User: The target is a YqcC-like domain-containing protein from Gammaproteobacteria: MSTKHQQLPLLLNALTTALRASNLWQIEQPSTSALASRQPFCIDTLSFAQWLQFIFIEKMQEMLKKNLALPTQISLCPMAEEAFKEKGNTAAELINVIADIDELLSGKREQHLYVR

The starting antibody Fv, numbered sequentially along each chain, is: VH: QVQLVQSGAEVKKPGASVKVSCKASGYTSTLSRVSWVRQAPGQGIEWMGWIRPYSGNTNYAQKVQGRVTMTTDRSTSTAYMDLRSLRSDDTAVYYCARPGSKHEGGPFPGFGMGVWGQGTTVTVSS VL: DVVMTQSPLSLPVTLGQPASISCRSSQSLEIWVGITGLNWFQQRPGQSPRRLIYKASDRDSGVPDRFSGSGSGTDFTLKISRVEAEDVGFYYCMQTGEDPYTFGGGTKVEIK

Here is the predicted structure of the unmutated complex.
């Protein structure tokens, strides 16, 4: 069992908590057509926060449950910093958790804002 | 729609440096990687590295590590590739590549090579 | 580094006939569920490369529907259903599953 498989559940829980604390967690699921978009990351139909909640967290949890190999080429933080720039310090913990996920999965941390 | 215009052809002697520019017109995202590749005459395509303008982070191919510096100027939407200590086997056409739209930028690599510059021929000869 | 093997290296074709180019990677190119880091590029004589296909099978904007990509894992194919004179040139597969990005050796398509 890899370090990634042991630590990622903790970071996904932290991500959920940070999304809620930043008022970015929504109760209503986006439409089926929005979730089925062919554009990269559903960028034409979902906000980045919606993508994290309804696509990323769900798929990562599924991969953990099935003990599948986790992605190693990922960089969420630059997109998060752009998507949440208007939130200011309210998004600081969210940005740091996303950077922690990047570092765990890819070994790299491309964080510019709110560096701890 | 993004278009990439590179600087003109260069003829250099061994031991010199060359700095190739790549200016984007249209809109671009600082979050997307700018990739650099080269193609020697009659040869295939070789990846040289990428830079992310937002952070300045880079990753260079081992073959050119130590001799290459990639930078950006965000105010002019221009990326630069500086290759030092030139040798005859650096003779190639050098290309930059970026995403074609802001929607192509994402957390996964490979979406960032949708639009290519016209190429810059660098000839290294004595 | 991921090795990309293209075949054939040279592909003489008759106008109007199908053409097929194969690309094999030394490891799986699945980056994420539904995301395969395999791209196809066309380079016409004297021109810059142009992306035709990304995610193994998604046609880029403005690319004619006679071009199609298929495959998964380690084996990939680019097909041209009916070759036209403008399709002459080199074709490259490229993987983006990990750094460094690596290209296949190229396939020269020419009219016989």
């Amino acid at each position: 069992m890899s370090t990634k498989h042991q630590q990622l559940p903790l970071l996904l829980n932290a991500l959920t908590t940070a999304l809620r604390a930043s008022n970015l967690w929504q109760i209503e699921q986006p439409s089926t057509s929005a979730l089925a978009s062919r554009q990269p990351f559903c960028i034409d139909t979902l906000s980045f926060a919606q993508w994290l909640q309804f696509i990323f967290i769900e798929k990562m949890q599924e991969m953990l449950k099935k003990n599948l190999a986790l992605p190693t080429q990922i960089s969420l933080c630059p997109m998060a910093e752009e998507a949440f720039k208007e939130k200011g310090n309210t998004a600081a913990e969210l940005i740091n958790v996303i950077a922690d996920i990047d570092e765990l999965l890819s070994g790299k941390r491309e964080q510019h804002l709110y560096v701890r | 729609q993004v278009q990439l215009v590179q600087s003109g052809a260069e003829v250099k002697k061994p031991g010199a440096s060359v700095k190739v520019s790549c200016k984007a017109s249209g809109y671009t995202s600082t979050l997307s990687r700018v990739s650099w590749v080269r193609q020697a005459p009659g040869q295939g395509i070789e990846w040289m590295g990428w830079i992310r303008p937002y952070s300045g982070n880079t990753n260079y191919a081992q073959k050119v590590q130590g001799r290459v510096t990639m930078t950006t100027d965000r105010s002019t939407s221009t990326a630069y590739m500086d290759l030092r200590s030139l040798r005859s086997d650096d003779t190639a056409v050098y290309y930059c590549a970026r995403p074609g739209s802001k929607h192509e930028g994402g957390p996964f690599p490979g979406f960032g090579m949708g639009v290519w510059g016209q190429g810059t021929t660098v000839t290294v000869s004595s | 580094d991921v090795v990309m093997t293209q075949s054939p290296l040279s592909l003489p074709v008759t106008l109007g006939q199908p053409a097929s180019i194969s690309c094999r990677s030394s490891q799986s190119l699945e980056i994420w569920v539904g995301i395969t880091g395999l791209n196809w590029f066309q380079q016409r004589p004297g021109q810059s490369p142009r992306r035709l296909i990304y995610k193994a099978s998604d046609r880029d904007s403005g690319v004619p529907d006679r071009f199609s990509g298929s495959g998964s894992g380690t084996d990939f194919t680019l097909k041209i259903s009916r070759v036209e004179a403008e399709d002459v040139g080199f074709y490259y597969c490229m993987q983006t599953g990990e750094d460094p990005y690596t290209f296949g050796g190229g396939t020269k398509v020419e009219i016989k």

Reply: Every structure and binding effect here is computed, not measured.

User: Is predicted binding worse or better with VH asparagine 59 to leucine and VH phenylalanine 108 to tyrosine? Asn59 grazes target Lys108, while Phe108, in CDR-H3, rests against target Phe41 and Ile74.

Reply: Far worse. No reliable pose emerges. A hydroxyl may suit that greasy patch poorly, but either mutation could be responsible.

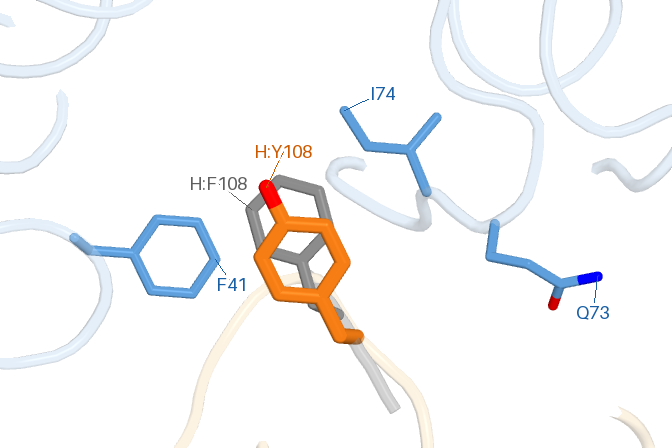
VH phenylalanine 108 to tyrosine near Phe41 and Ile74, with the old side chain gray, the new orange and target residues blue. Only one of the repeated predictions is pictured each time, with dashes for its possible hydrogen bonds; only those that persist from model to model count as bonds in the text.

User: Tell me how VH tyrosine 54 to phenylalanine with VH phenylalanine 108 to methionine compares with the start. Tyr54 hydrogen-bonds to target Glu81 and touches His112.

Reply: Far worse in the prediction, again without a trustworthy pose. The candidate gives up both a hydroxyl and an aromatic ring, and their effects cannot be separated.

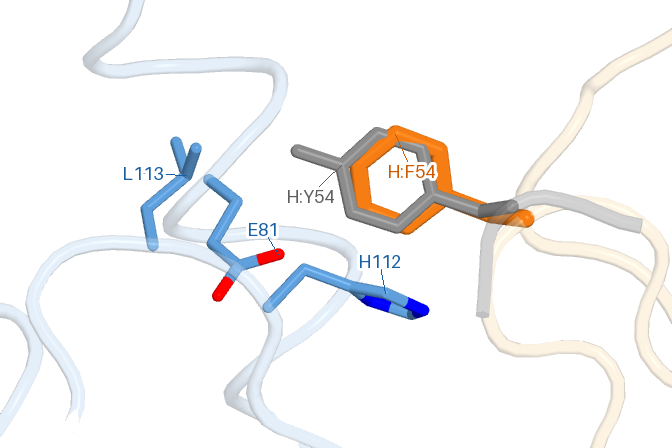
VH tyrosine 54 to phenylalanine beside target Glu81 and His112.

User: Would VH serine 55 to glycine with VL tryptophan 32 to phenylalanine hurt the grip? Ser55 brushes target Glu110; Trp32, in CDR-L1, covers target Phe56, Lys59, Met60 and Pro71.

Reply: No, the predicted grip improves, making this the best design so far. VL Phe32 keeps those contacts except Pro71, and VH Gly55 skims target His112. VH Arg33 gains a salt bridge to target Glu110, though VH Asn57 loses its hydrogen bond there. Smaller residues may let the loops settle, but neither earns the credit alone.

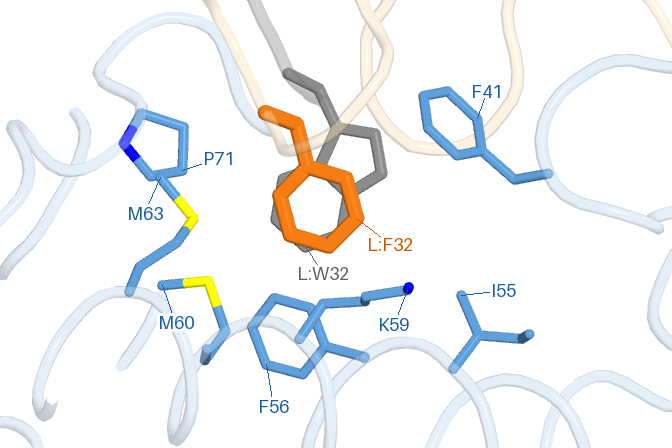
VL tryptophan 32 to phenylalanine among target Phe56, Lys59, Met60 and Pro71.

User: Building on that, is VH phenylalanine 108 to methionine with VL valine 33 to isoleucine favourable? Phe108 meets target Phe41 and Ile74; Val33 meets target Lys59 and Met63.

Reply: No, it is predicted to be unfavourable. Both replacements keep their partners, but the VH Arg33 salt bridge and two hydrogen bonds to target Ser75 disappear. Altered shapes may shift the neighbouring loops.

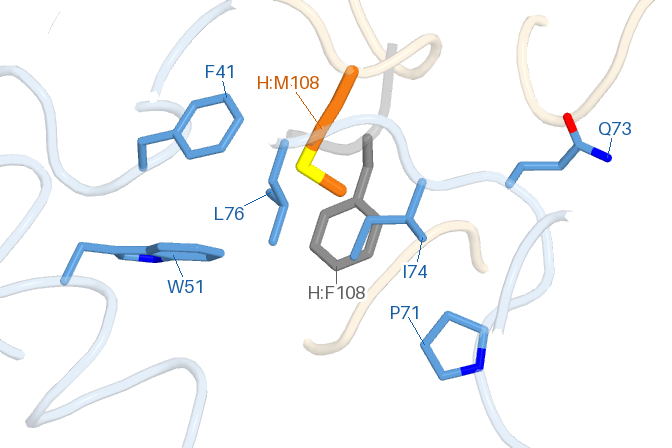
VH phenylalanine 108 to methionine near target Phe41 and Ile74.

User: Is binding worse or better with VH leucine 31 to phenylalanine? This CDR-H1 leucine lies against target Pro78 and Glu82.

Reply: Worse, as modelled. The ring reaches the same residues, but VH Tyr54 loses contact with target Pro78 and Glu81, suggesting crowding.

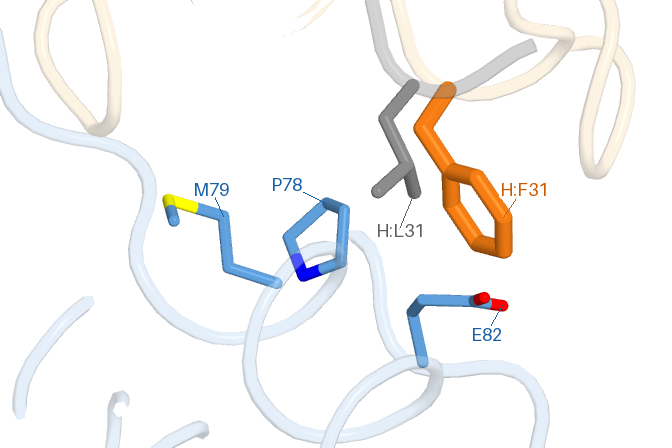
VH leucine 31 to phenylalanine by target Pro78, Met79 and Glu82.

User: Tell me whether VH leucine 31 to isoleucine, at that same Pro78 and Glu82 contact, beats the best design so far.

Reply: It is predicted to bind better and is carried forward. Ile31 keeps both contacts and adds target Met79, while VH Phe111 regains target Phe41. Branching nearer the backbone probably fits this helix surface without a ring's bulk.

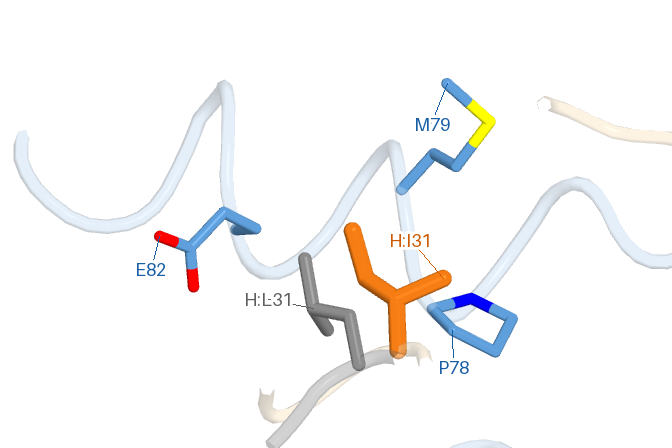
VH leucine 31 to isoleucine by target Pro78, Met79 and Glu82.

User: Would VL phenylalanine 32 to serine hurt the grip? The ring sits on target Phe56, Lys59 and Met60.

Reply: Yes, predicted binding weakens sharply. Serine leaves all three and touches only target Pro71. It is probably too small and polar to cover this hydrophobic patch.

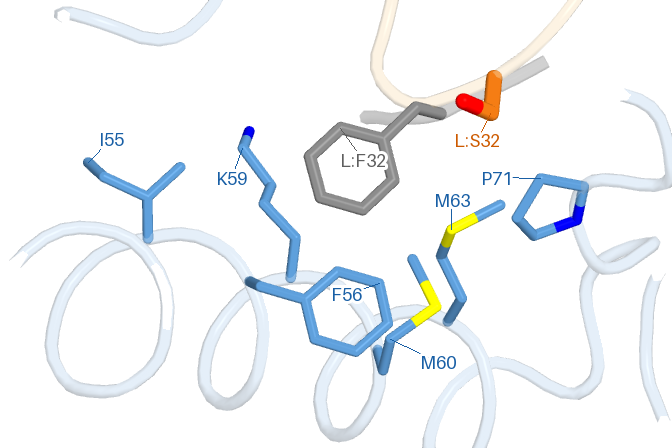
VL phenylalanine 32 to serine near target Phe56, Lys59, Met60 and Pro71.

User: Is VH proline 107 to valine with VL tyrosine 54 to glutamate favourable? Pro107 nestles among target Phe41, Trp51, Leu76 and Met79, with a backbone hydrogen bond to Ser75. Framework Tyr54 touches target Pro40.

Reply: No, the prediction is strongly unfavourable. Val107 only grazes Phe41, and Glu54 finds no lasting partner. Losing proline's loop-shaping ring and tyrosine's flat face could both contribute.

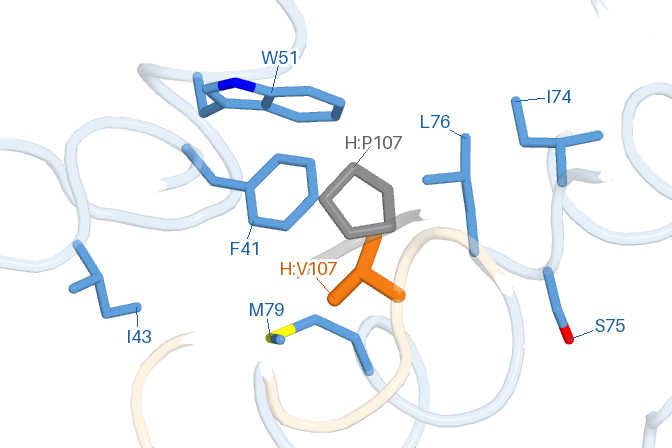
VH proline 107 to valine among target Phe41, Trp51, Ser75, Leu76 and Met79.

User: Is binding worse or better with VH phenylalanine 108 to tryptophan, where the present ring contacts target Phe41 and Ile74?

Reply: Far worse, by prediction. Tryptophan trades both for target Trp51, and VL Asp58 loses its salt bridge to target Arg38. The larger ring apparently cannot sit where phenylalanine does.

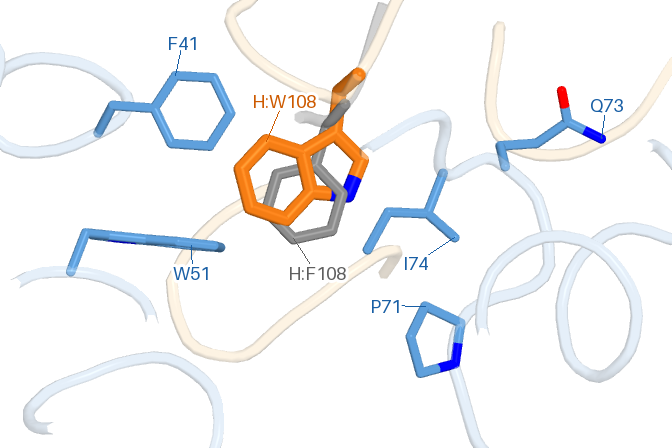
VH phenylalanine 108 to tryptophan near target Phe41, Trp51 and Ile74.

User: Tell me how VH glycine 55 to serine with VL glutamate 98 to aspartate compares. Gly55 skims target His112; Glu98, in CDR-L3, hydrogen-bonds to target Thr72.

Reply: Computed binding is far worse. Ser55 brushes target Glu110, and the shorter Asp98 bonds to target Gln73 instead. These small shifts do not explain so large a drop.

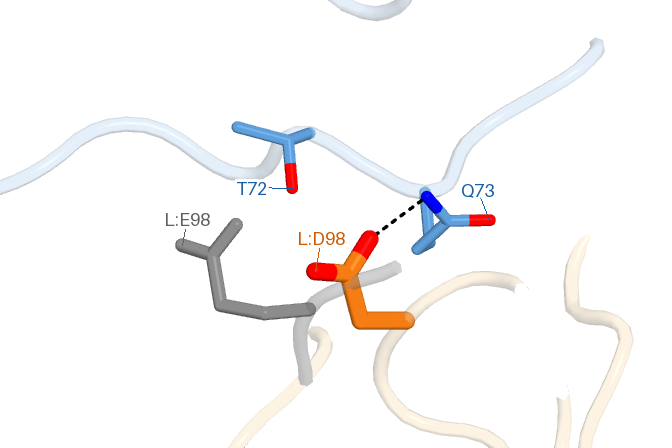
VL glutamate 98 to aspartate beside target Thr72 and Gln73.

User: Would VH isoleucine 31 to valine with VL phenylalanine 32 to asparagine hurt the grip? Ile31 touches target Pro78, Met79 and Glu82; Phe32 covers target Phe56, Lys59 and Met60.

Reply: Yes, the predicted loss is large, with no dependable pose. The serine result suggests that a polar residue at VL 32 is costly, though the valine may contribute.

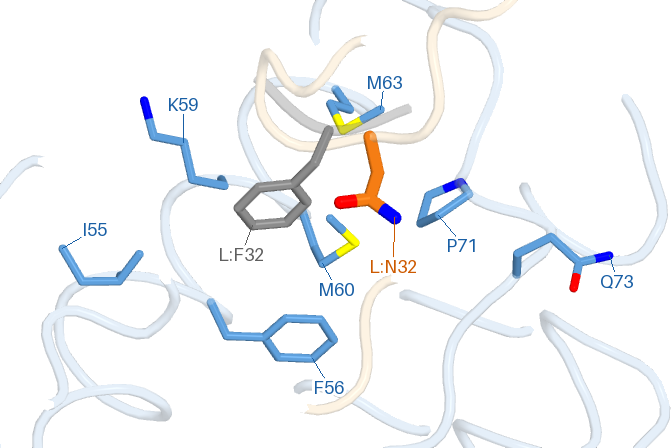
VL phenylalanine 32 to asparagine near target Phe56, Lys59 and Met60.

User: Is VH arginine 33 to threonine favourable? The arginine forms a salt bridge with target Glu110.

Reply: No, it is predicted to be highly unfavourable. Threonine makes no persistent target contact, presumably lacking both the reach and the charge to engage Glu110.

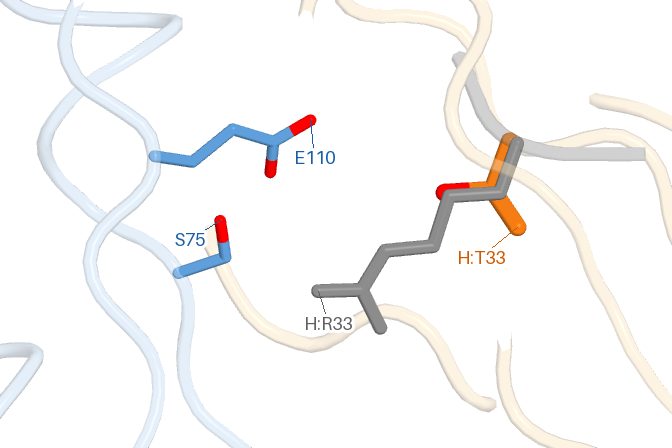
VH arginine 33 to threonine near target Ser75 and Glu110.

User: Is binding worse or better with VH lysine 102 to tyrosine and VL valine 33 to glutamine? Lys102 forms a salt bridge with target Glu82; Val33 touches target Lys59 and Met63.

Reply: Worse, in the model. Tyr102 lies against target Ile43, Met79 and Glu82, and Gln33 hydrogen-bonds to Lys59. These gains may not repay the lost charge pair and Met63 contact, and VH Phe108 also slips off target Phe41.

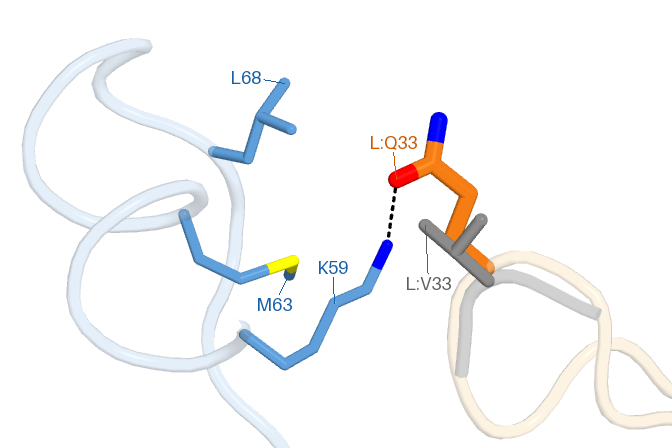
VL valine 33 to glutamine near target Lys59 and Met63, with the old binder laid onto the new pose.

User: Tell me how VH proline 107 to serine with VL valine 33 to leucine compares. Pro107 contacts target Phe41, Trp51, Ser75, Leu76 and Met79; Val33 meets target Lys59 and Met63.

Reply: Predicted binding is far worse. Ser107 only hydrogen-bonds to the Ser75 backbone, and Leu33 swaps Met63 for Trp51. As in the valine candidate, vacating proline's hydrophobic pocket is a plausible cause, though neither tests it alone.

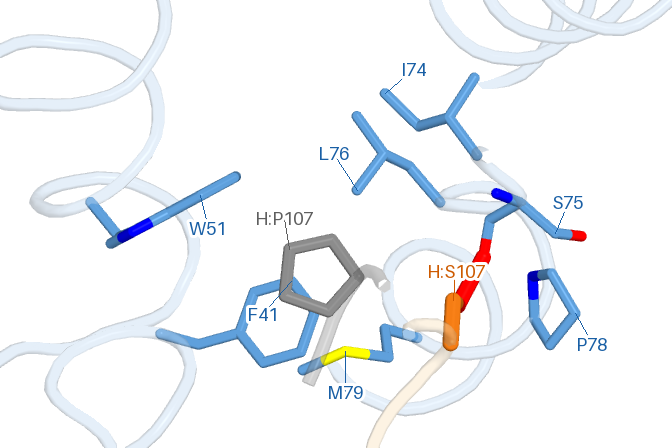
VH proline 107 to serine among target Phe41, Trp51, Ser75, Leu76 and Met79.

User: Would VL glutamate 98 to serine hurt the grip? The glutamate hydrogen-bonds to target Thr72.

Reply: No, binding is expected to hold about steady, so the best design so far stays. Serine merely brushes target Gln73, suggesting that the Thr72 bond adds little.

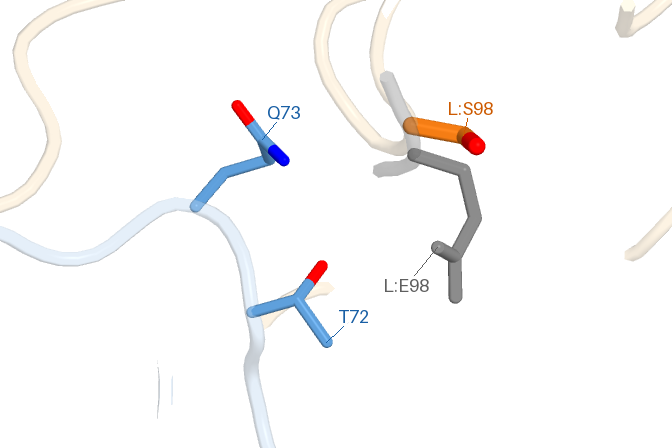
VL glutamate 98 to serine beside target Thr72 and Gln73.

User: Is VH glycine 55 to serine with VL valine 33 to proline favourable? Gly55 skims target His112, and Val33 touches target Lys59 and Met63.

Reply: No, it is predicted to be unfavourable. Pro33 keeps both partners, while Ser55 has no stable contact. Both candidates restoring this serine fall behind, hinting that glycine suits CDR-H2, although proline could also strain CDR-L1.

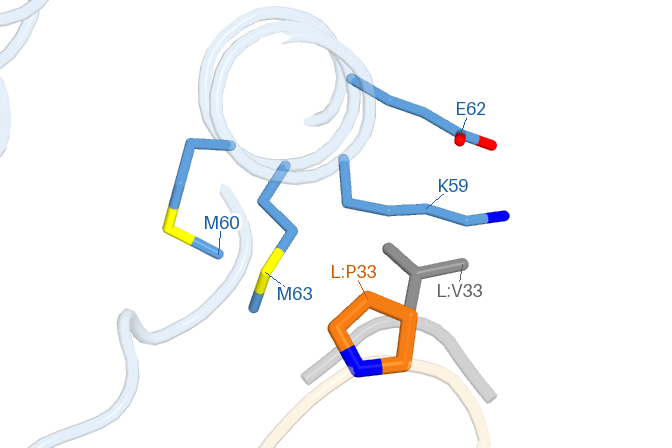
VL valine 33 to proline near target Lys59 and Met63.

User: Which design is best overall?

Reply: The one combining VH leucine 31 to isoleucine, VH serine 55 to glycine and VL tryptophan 32 to phenylalanine. It is predicted to bind far better than the start, with moderate confidence in its interface.

Its sequence is: VH: QVQLVQSGAEVKKPGASVKVSCKASGYTSTISRVSWVRQAPGQGIEWMGWIRPYGGNTNYAQKVQGRVTMTTDRSTSTAYMDLRSLRSDDTAVYYCARPGSKHEGGPFPGFGMGVWGQGTTVTVSS VL: DVVMTQSPLSLPVTLGQPASISCRSSQSLEIFVGITGLNWFQQRPGQSPRRLIYKASDRDSGVPDRFSGSGSGTDFTLKISRVEAEDVGFYYCMQTGEDPYTFGGGTKVEIK

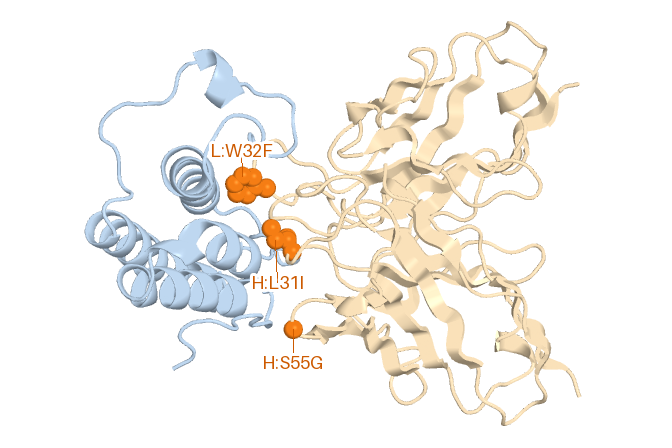
The whole final complex, with the target pale blue, the binder pale orange and side chains that differ from the start as orange spheres.

User: What does this target want from a binder?

Reply: The predictions favour closely fitted hydrophobic side chains flanked by charge pairs. VH Pro107 and Phe108 fill the region around target Phe41, Trp51, Ile74, Leu76 and Met79. VL Phe32 covers target Phe56, Lys59 and Met60, with compact VL Val33 against Met63, and VH Ile31 fits target Pro78, Met79 and Glu82.

Target Glu110 wants the long, positive VH Arg33, alongside VH Arg52. With less direct evidence, the predictions also favour VH Lys102 opposite target Glu82 and glycine at VH 55. VL 98 tolerates serine.

They argue against extra bulk at VH 31 or 108, small polar residues at VL 32, removing the charge at VH 33 and, more tentatively, replacing VH Pro107.